Redesigning a minibinder against an anti-anti-sigma factor

The surface covered by this 92-residue minibinder lay on an anti-anti-sigma factor from an Acidobacteriota bacterium. It was formed mainly by helices and their adjoining loops, with a hydrophobic patch of valine, isoleucine and methionine bordered by polar and charged side chains.

Target sequence: MIEKQIADGVITLTVKQDVVATAGVQLKSELMAIIVDDYDQYILDFDQVNSIDSSGVGVLIAAQNDLGRRGNKLKVTNVSAPIHKMFRIMRLDKHFDIEPK

Starting binder sequence: SLEDILELYIRVMFEFYRAFSELDEEVLDEIGDIFEKAFDEILRLGITDRREALRVLLEYFEDEMSEVADAYGVPRESVKRLIKLFERYLSQ

Folding the sequences together gives this model.
């Protein structure tokens, strides 16, 4: 469910479907396997994501916690207005970087 | 465990947002602050039991929410739905 692009030390991970139900389990597996490798910047592209549930949010926080141990920060980009509002209200912007569309 | 408290935090904040998503962002921010303060207190007290944490949260919410509801006109049905949801979590 992730399309990977590496350029100039930046890894960009395009999420290809909504992060709900079993998709969250799949995202966790793929994301955690990818972020074990070292890069200068980690971008998770939400351009195709219209919905995320609480377990999906948990996956993003787990990924940030792992990256944070190495001094890195997850950046979630192209976040739709409804999801961006939800992330801000949930105080998730204190945990990782969020860029709206 | 602390992991259980983190999971509870994420679930509570998500369900709070779902229950109140139609309110003005200023009101959502005020309610979000109530929950954030409640979880800060839970951690300060060293509470790691999910049921005990949820009881503290409900007491904090009832004390603070009444004032916010009066100030911002929060719909009673939205408050009732959230309380019912938290009560369902306690029964688990």
């Amino acid at each position: 469910m992730i399309e990977k692009q590496i350029a100039d030390g930046v890894i960009t991970l395009t999420v290809k479907q909504d992060v709900v139900a079993t998709a969250g389990v799949q995202l966790k597996s793929e994301l955690m396997a990818i972020i074990v490798d070292d890069y200068d910047q980690y971008i998770l592209d939400f351009d195709q994501v219209n919905s995320i549930d609480s377990s999906g949010v948990g996956v993003l926080i787990a990924a940030q916690n792992d990256l944070g141990r190495r001094g890195n920060k997850l950046k979630v980009t192209n976040v739709s207005a409804p999801i961006h509002k939800m992330f801000r209200i949930m105080r998730l912007d204190k945990h990782f970087d969020i860029e709206p569309k | 465990s602390l992991e259980d408290i983190l999971e509870l935090y994420i679930r509570v904040m998500f369900e709070f947002y779902r229950a109140f998503s139609e309110l003005d962002e200023e009101v959502l921010d005020e309610i979000g602050d109530i929950f954030e303060k409640a979880f800060d207190e839970i951690l300060r007290l060293g509470i790691t039991d999910r049921r005990e944490a949820l009881r503290v949260l409900l007491e904090y919410f009832e004390d603070e929410m009444s004032e916010v509801a009066d100030a911002y006109g929060v719909p009673r049905e939205s408050v009732k739905r959230l309380i019912k949801l938290f009560e369902r979590y306690l029964s688990q």

At the outset, I10, M13, F14, F16 and Y17 on the binder's first helix covered a patch that included target V57, I61, M86, I89 and M90. On its second helix, E25, D29, D33 and E36 formed salt bridges among target R88, R91 and K94. All structures and effects on binding were computed with a model, not measured. In each round, a script made several replacements in the best design so far, called the reference.

Round 1. The replacements L6K, M13L and G32A were predicted to improve binding. Binder L13 kept methionine's contact with target M90, and position 6 had no stable partner before or after. A32 brushed target I89 as well as R91. Alanine favors a helix more than glycine does, which may have helped, since the contacts changed little. All three entered the reference.

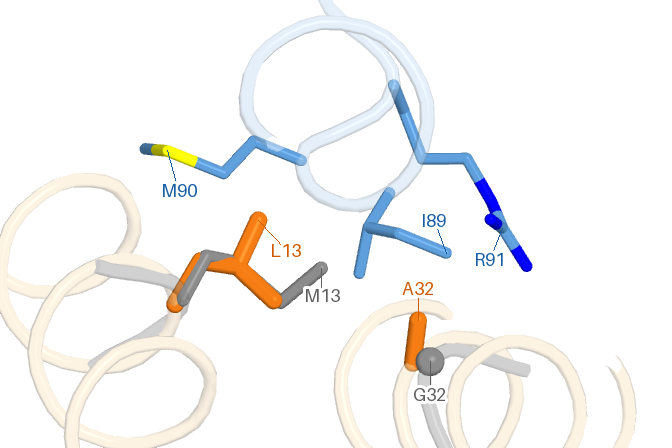
M13L and G32A beside target I89, M90 and R91, with old side chains in gray, new ones in orange and target residues in blue. In every panel, a dashed line is a polar contact in that particular model; a bond that most other predictions lack is treated as absent in the text.

Round 2. R11Y, F16L and D33N were predicted to impair binding and were dropped. The smaller L16 lost phenylalanine's contact with target I89, and neutral N33 offered target R91 a hydrogen bond in place of a salt bridge. Either loss could have mattered. Binder position 11 only grazed target S54 with either side chain.

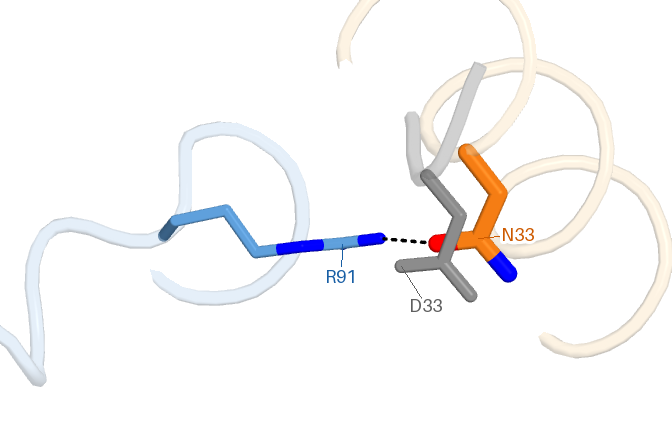
D33N beside target R91.

Round 3. With A32G and E36R, predicted binding was greatly impaired, and the reference stood. Binder E36 had formed salt bridges with target R91 and K94. Arginine hydrogen-bonded to the backbone of target I89 but put a positive charge beside R91, probably turning attraction into repulsion. G32 also gave up alanine's light contacts.

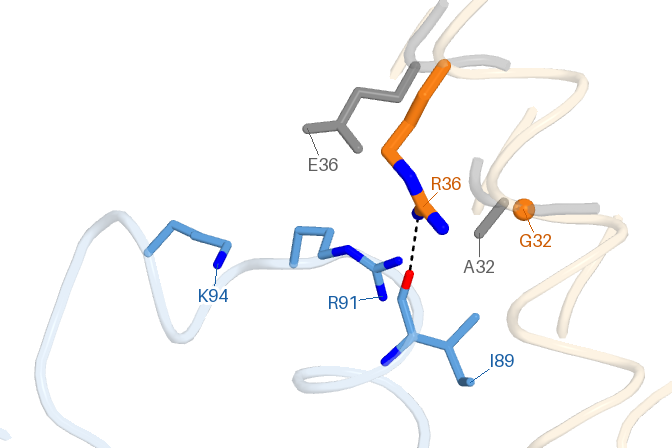
E36R and A32G with target I89, R91 and K94.

Round 4. L13A, F16Y and E36K impaired binding in the model. Binder A13 still reached target M90, and Y16 added a hydrogen bond to the backbone of target I89. K36 rested against target R91 but lost both salt bridges, again suggesting a cost for reversing this charge. None was kept.

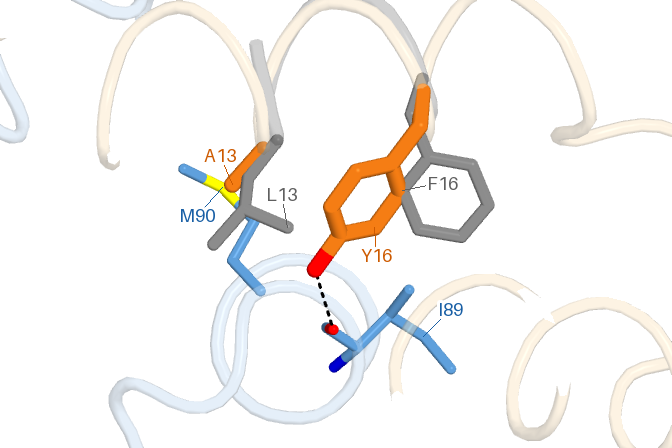
F16Y and L13A near target I89 and M90.

Round 5. F14Y, E25D and R50E left predicted binding about the same, so the reference was retained. Binder Y14 touched target D53, S54, M86 and M90, as phenylalanine had. D25 lost some close contact with target R88 but kept that salt bridge and added one to target K85. Binder position 50 had no lasting contact in either form.

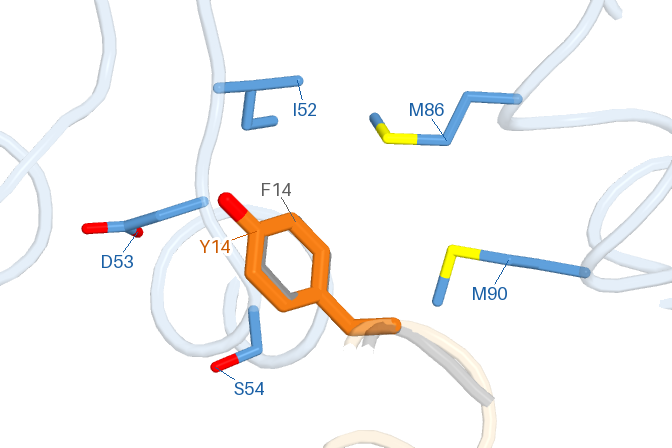
F14Y among target I52, D53, S54, M86 and M90.

Round 6. S21D, L23Y and L28I were predicted to impair binding severely and were discarded. In the binder's loop, D21 gained a backbone hydrogen bond with target K85, while Y23 lost a faint contact with it. I28 stayed against target I89, and binder E25 sat less closely against target R88. These modest shifts did not explain so large an effect.

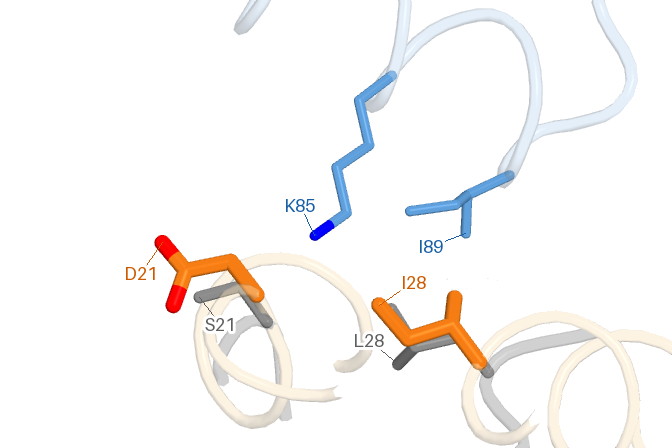
L28I and S21D with target K85 and I89.

Round 7. R11K, F14N and E36R sharply impaired predicted binding, leaving the reference unchanged. The model could not place this binder reliably, so no new contacts could be read. Plausibly, polar asparagine suited target M86 and M90 poorly, while arginine repeated the charge reversal beside target R91 and K94.

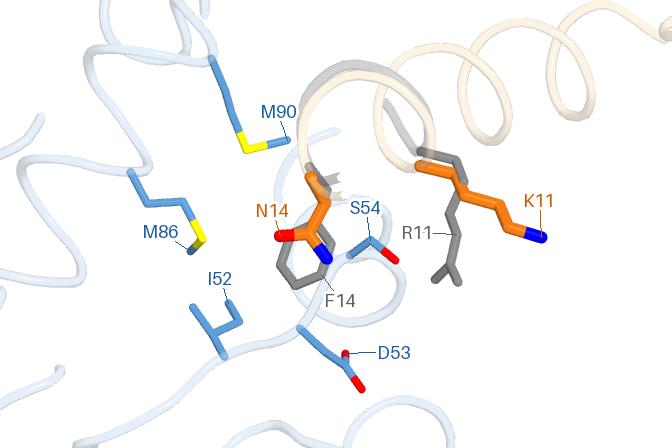
F14N and R11K with target I52, D53, S54, M86 and M90.

Round 8. For I10Q, R11L and F16W, the prediction was a large impairment of binding, and the set was dropped. Binder I10 had touched target V57 and I61, whereas Q10 reached only I61. L11 and W16 kept their predecessors' contacts with target S54 and I89, respectively. A polar amide on a hydrophobic surface was a likely cause, although tryptophan's bulk could have contributed.

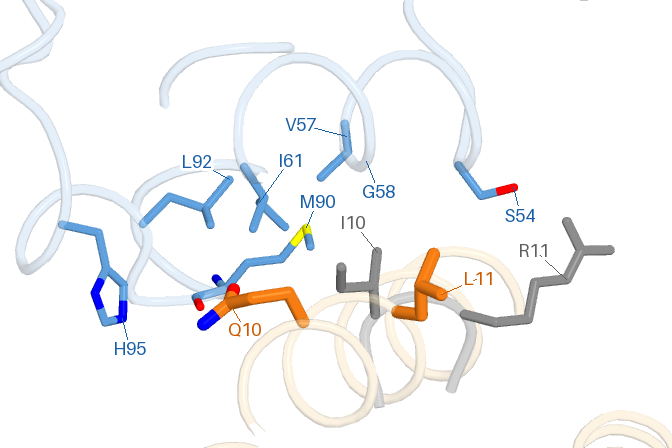
I10Q and R11L with target S54, V57, G58, I61, M90, L92 and H95.

Round 9. I10F and A32V were predicted to improve binding, and both joined the reference. Binder F10 left target V57 but kept I61 and extended to L92 and H95. V32 made firmer contact with target R91. Elsewhere, binder E3 engaged target N65 and R69, and binder K6 reached target I61, while binder F16, Y17 and E25 each lost some contact. The larger hydrophobic side chains probably filled the interface better.

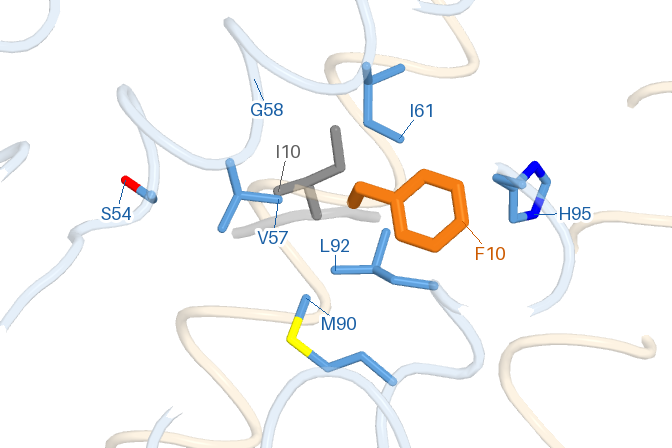
I10F among target S54, V57, G58, I61, M90, L92 and H95.

Round 10. Together, E15D and E36M impaired modelled binding and were not adopted. Binder M36 lay against target R91 and K94 but could not form salt bridges, suggesting that contact alone was no substitute for charge. D15 also lost glutamate's hydrogen bond to target S54, and binder K6, E7 and R11 shed contacts.

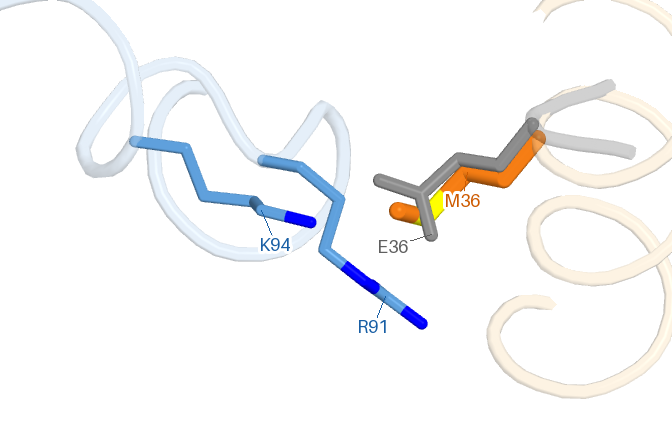
E36M beside target R91 and K94.

Round 11. F14A and Y60H improved predicted binding and were carried forward. Binder A14 kept target S54, V57 and M90 but gave up the ring's contacts with I52, D53 and M86. Binder R18 now touched target D53 and hydrogen-bonded to the backbone of target I52, so removing the ring may have made room for it. Position 60 made no stable target contact, though an effect through the binder's fold remained possible.

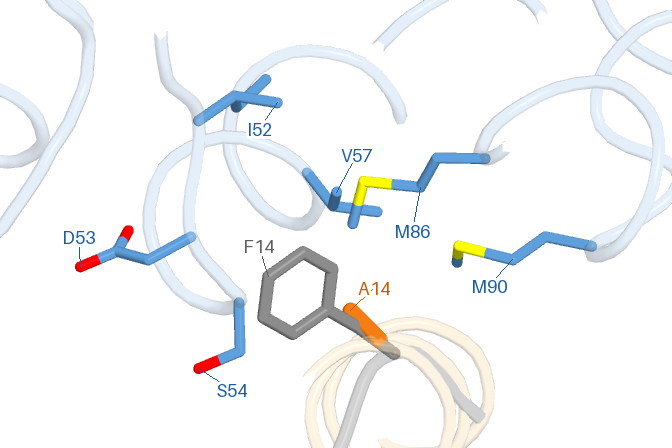
F14A among target I52, D53, S54, V57, M86 and M90.

Round 12. E7S, V32Y and E36W were predicted to impair binding greatly. Binder Y32 lay against target I89 and M90, and W36 against target R91 and K94, but the salt bridges from position 36 were gone. S7 only skimmed target G58 and I61. Lost charge pairing, perhaps with crowding from two large rings, was a reasonable explanation. The reference stayed.

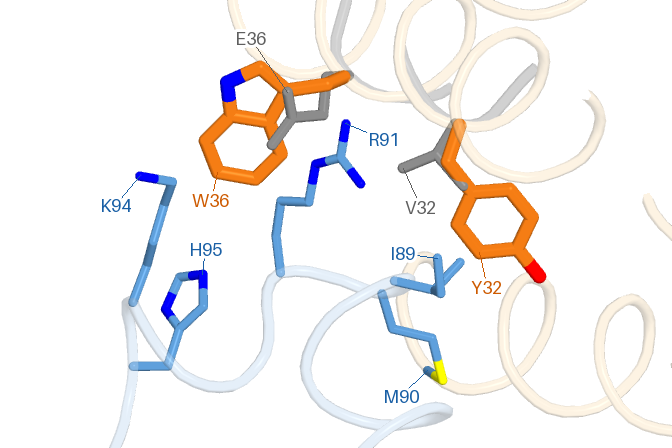
V32Y and E36W with target I89, M90, R91, K94 and H95.

Round 13. A14F, D29E and V32A impaired computed binding and were set aside. Binder F14 regained its broad footprint, but binder E7 and R11 drew back from target G58 and S54, respectively. A32 barely reached target R91. E29 gained contacts with target R88 and I89 while losing the backbone hydrogen bond to R91. The restored ring may have come at its neighbors' expense.

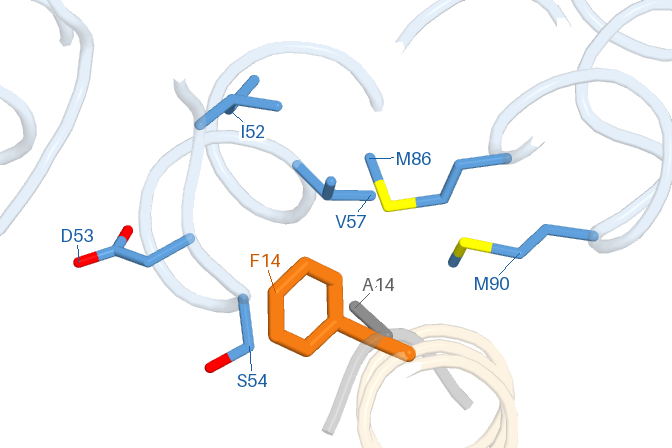
A14F among target I52, D53, S54, V57, M86 and M90.

Round 14. E7K, Y17F and E36Q were expected from the model to impair binding, so none was kept. Binder K7 brought a positive charge near target K28, and Q36 lost the salt bridges to target R91 and K94. Since F17 preserved tyrosine's contacts with target M86 and I89, the charge changes were the likelier causes.

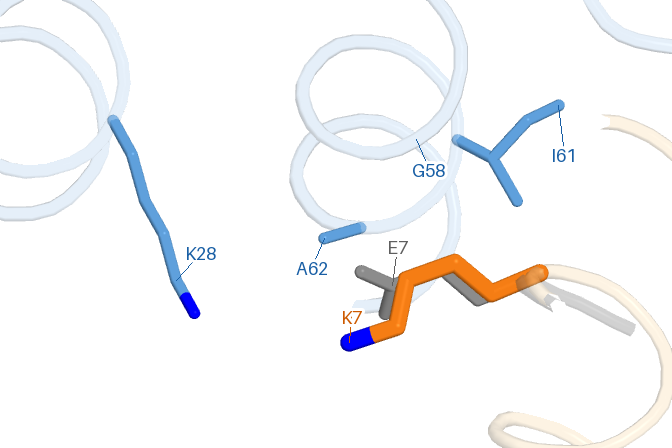
E7K with target K28, G58, I61 and A62.

Round 15. E15D, S21V and E25D were predicted to improve binding, giving a new reference. Binder D25 moved its salt bridge from target R88 to K85, and binder L28 regained target I89. D15 kept a hydrogen bond to target S54, while V21 had no stable partner. Both aspartates had appeared in earlier sets that brought no gain, so the benefit may have depended on V21 or on the changed surroundings.

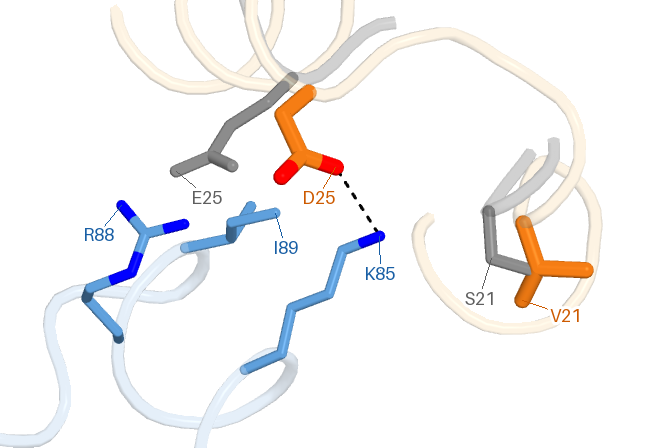
E25D and S21V with target K85, R88 and I89.

Round 16. E3D, E7V and R18M made no appreciable difference to predicted binding, and the reference held. Binder V7 added contacts with target I61 and A62, and M18 kept target D53 and M86 while adding S54. D3 retained the salt bridge to target R69 but sat near the like-charged target D66. Gains and costs may have cancelled.

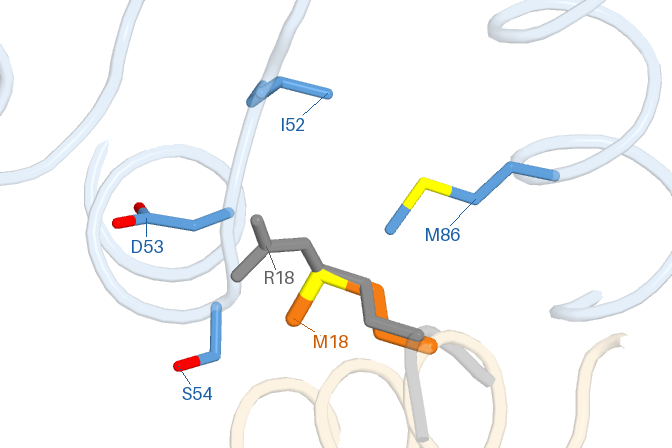
R18M with target I52, D53, S54 and M86.

Round 17. E3D, R11M and A14F were predicted to impair binding and were dropped. With the ring back at position 14, binder R18 lost target D53 and M86, consistent with the two side chains competing for space. M11 also lost target G58, and D3 again approached target D66, so the ring could not take sole blame.

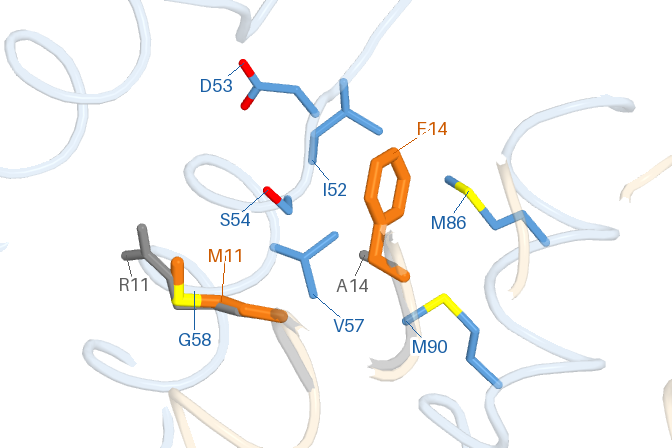
A14F and R11M with target I52, D53, S54, V57, G58, M86 and M90.

The best design overall was the reference from round 15. It carried L6K, I10F, M13L, F14A, E15D, S21V, E25D, G32V and Y60H, had a confidently modelled interface, and was predicted to bind far better than the starting design.

Final binder sequence: SLEDIKELYFRVLADFYRAFVELDDEVLDEIVDIFEKAFDEILRLGITDRREALRVLLEHFEDEMSEVADAYGVPRESVKRLIKLFERYLSQ

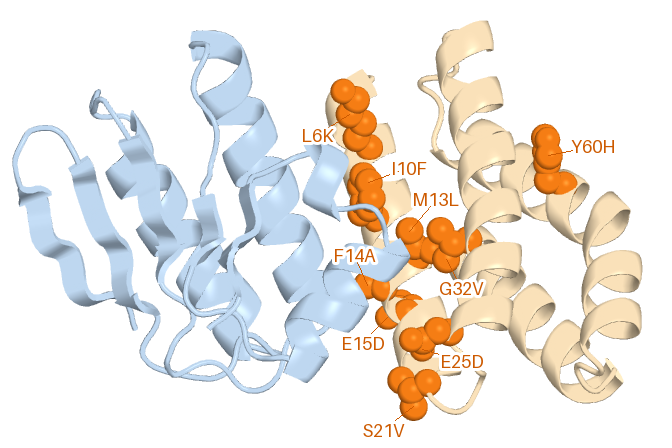
The whole final complex, with the target in pale blue, the binder in pale orange and side chains that differ from the start as orange spheres.

Because replacements always came in groups, the preferences at single positions remained inferences. On the binder's first helix, the predictions favored a large hydrophobic residue at 10, facing target I61, L92 and H95, with leucine at 13 against target M90 and an aromatic ring at 17 over target M86 and I89. With F10 present, they favored alanine at 14, which left binder R18 to cover target D53 and M86. Around this core, binder E3 paired with target R69, and binder D15 hydrogen-bonded to target S54.

On the second helix, the predictions favored medium-sized hydrophobic residues, leucine at 28 and valine at 32, near target I89 and R91. Around them they favored acids: binder 25 toward target K85, 29 and 33 toward target R91, and above all glutamate at 36 toward target R91 and K94. Every set that replaced binder E36 impaired predicted binding. The things to avoid were therefore neutral or positive residues facing that basic edge and, more tentatively, a polar residue at binder position 10, glycine or a bulky ring at 32, and a positive charge at 7.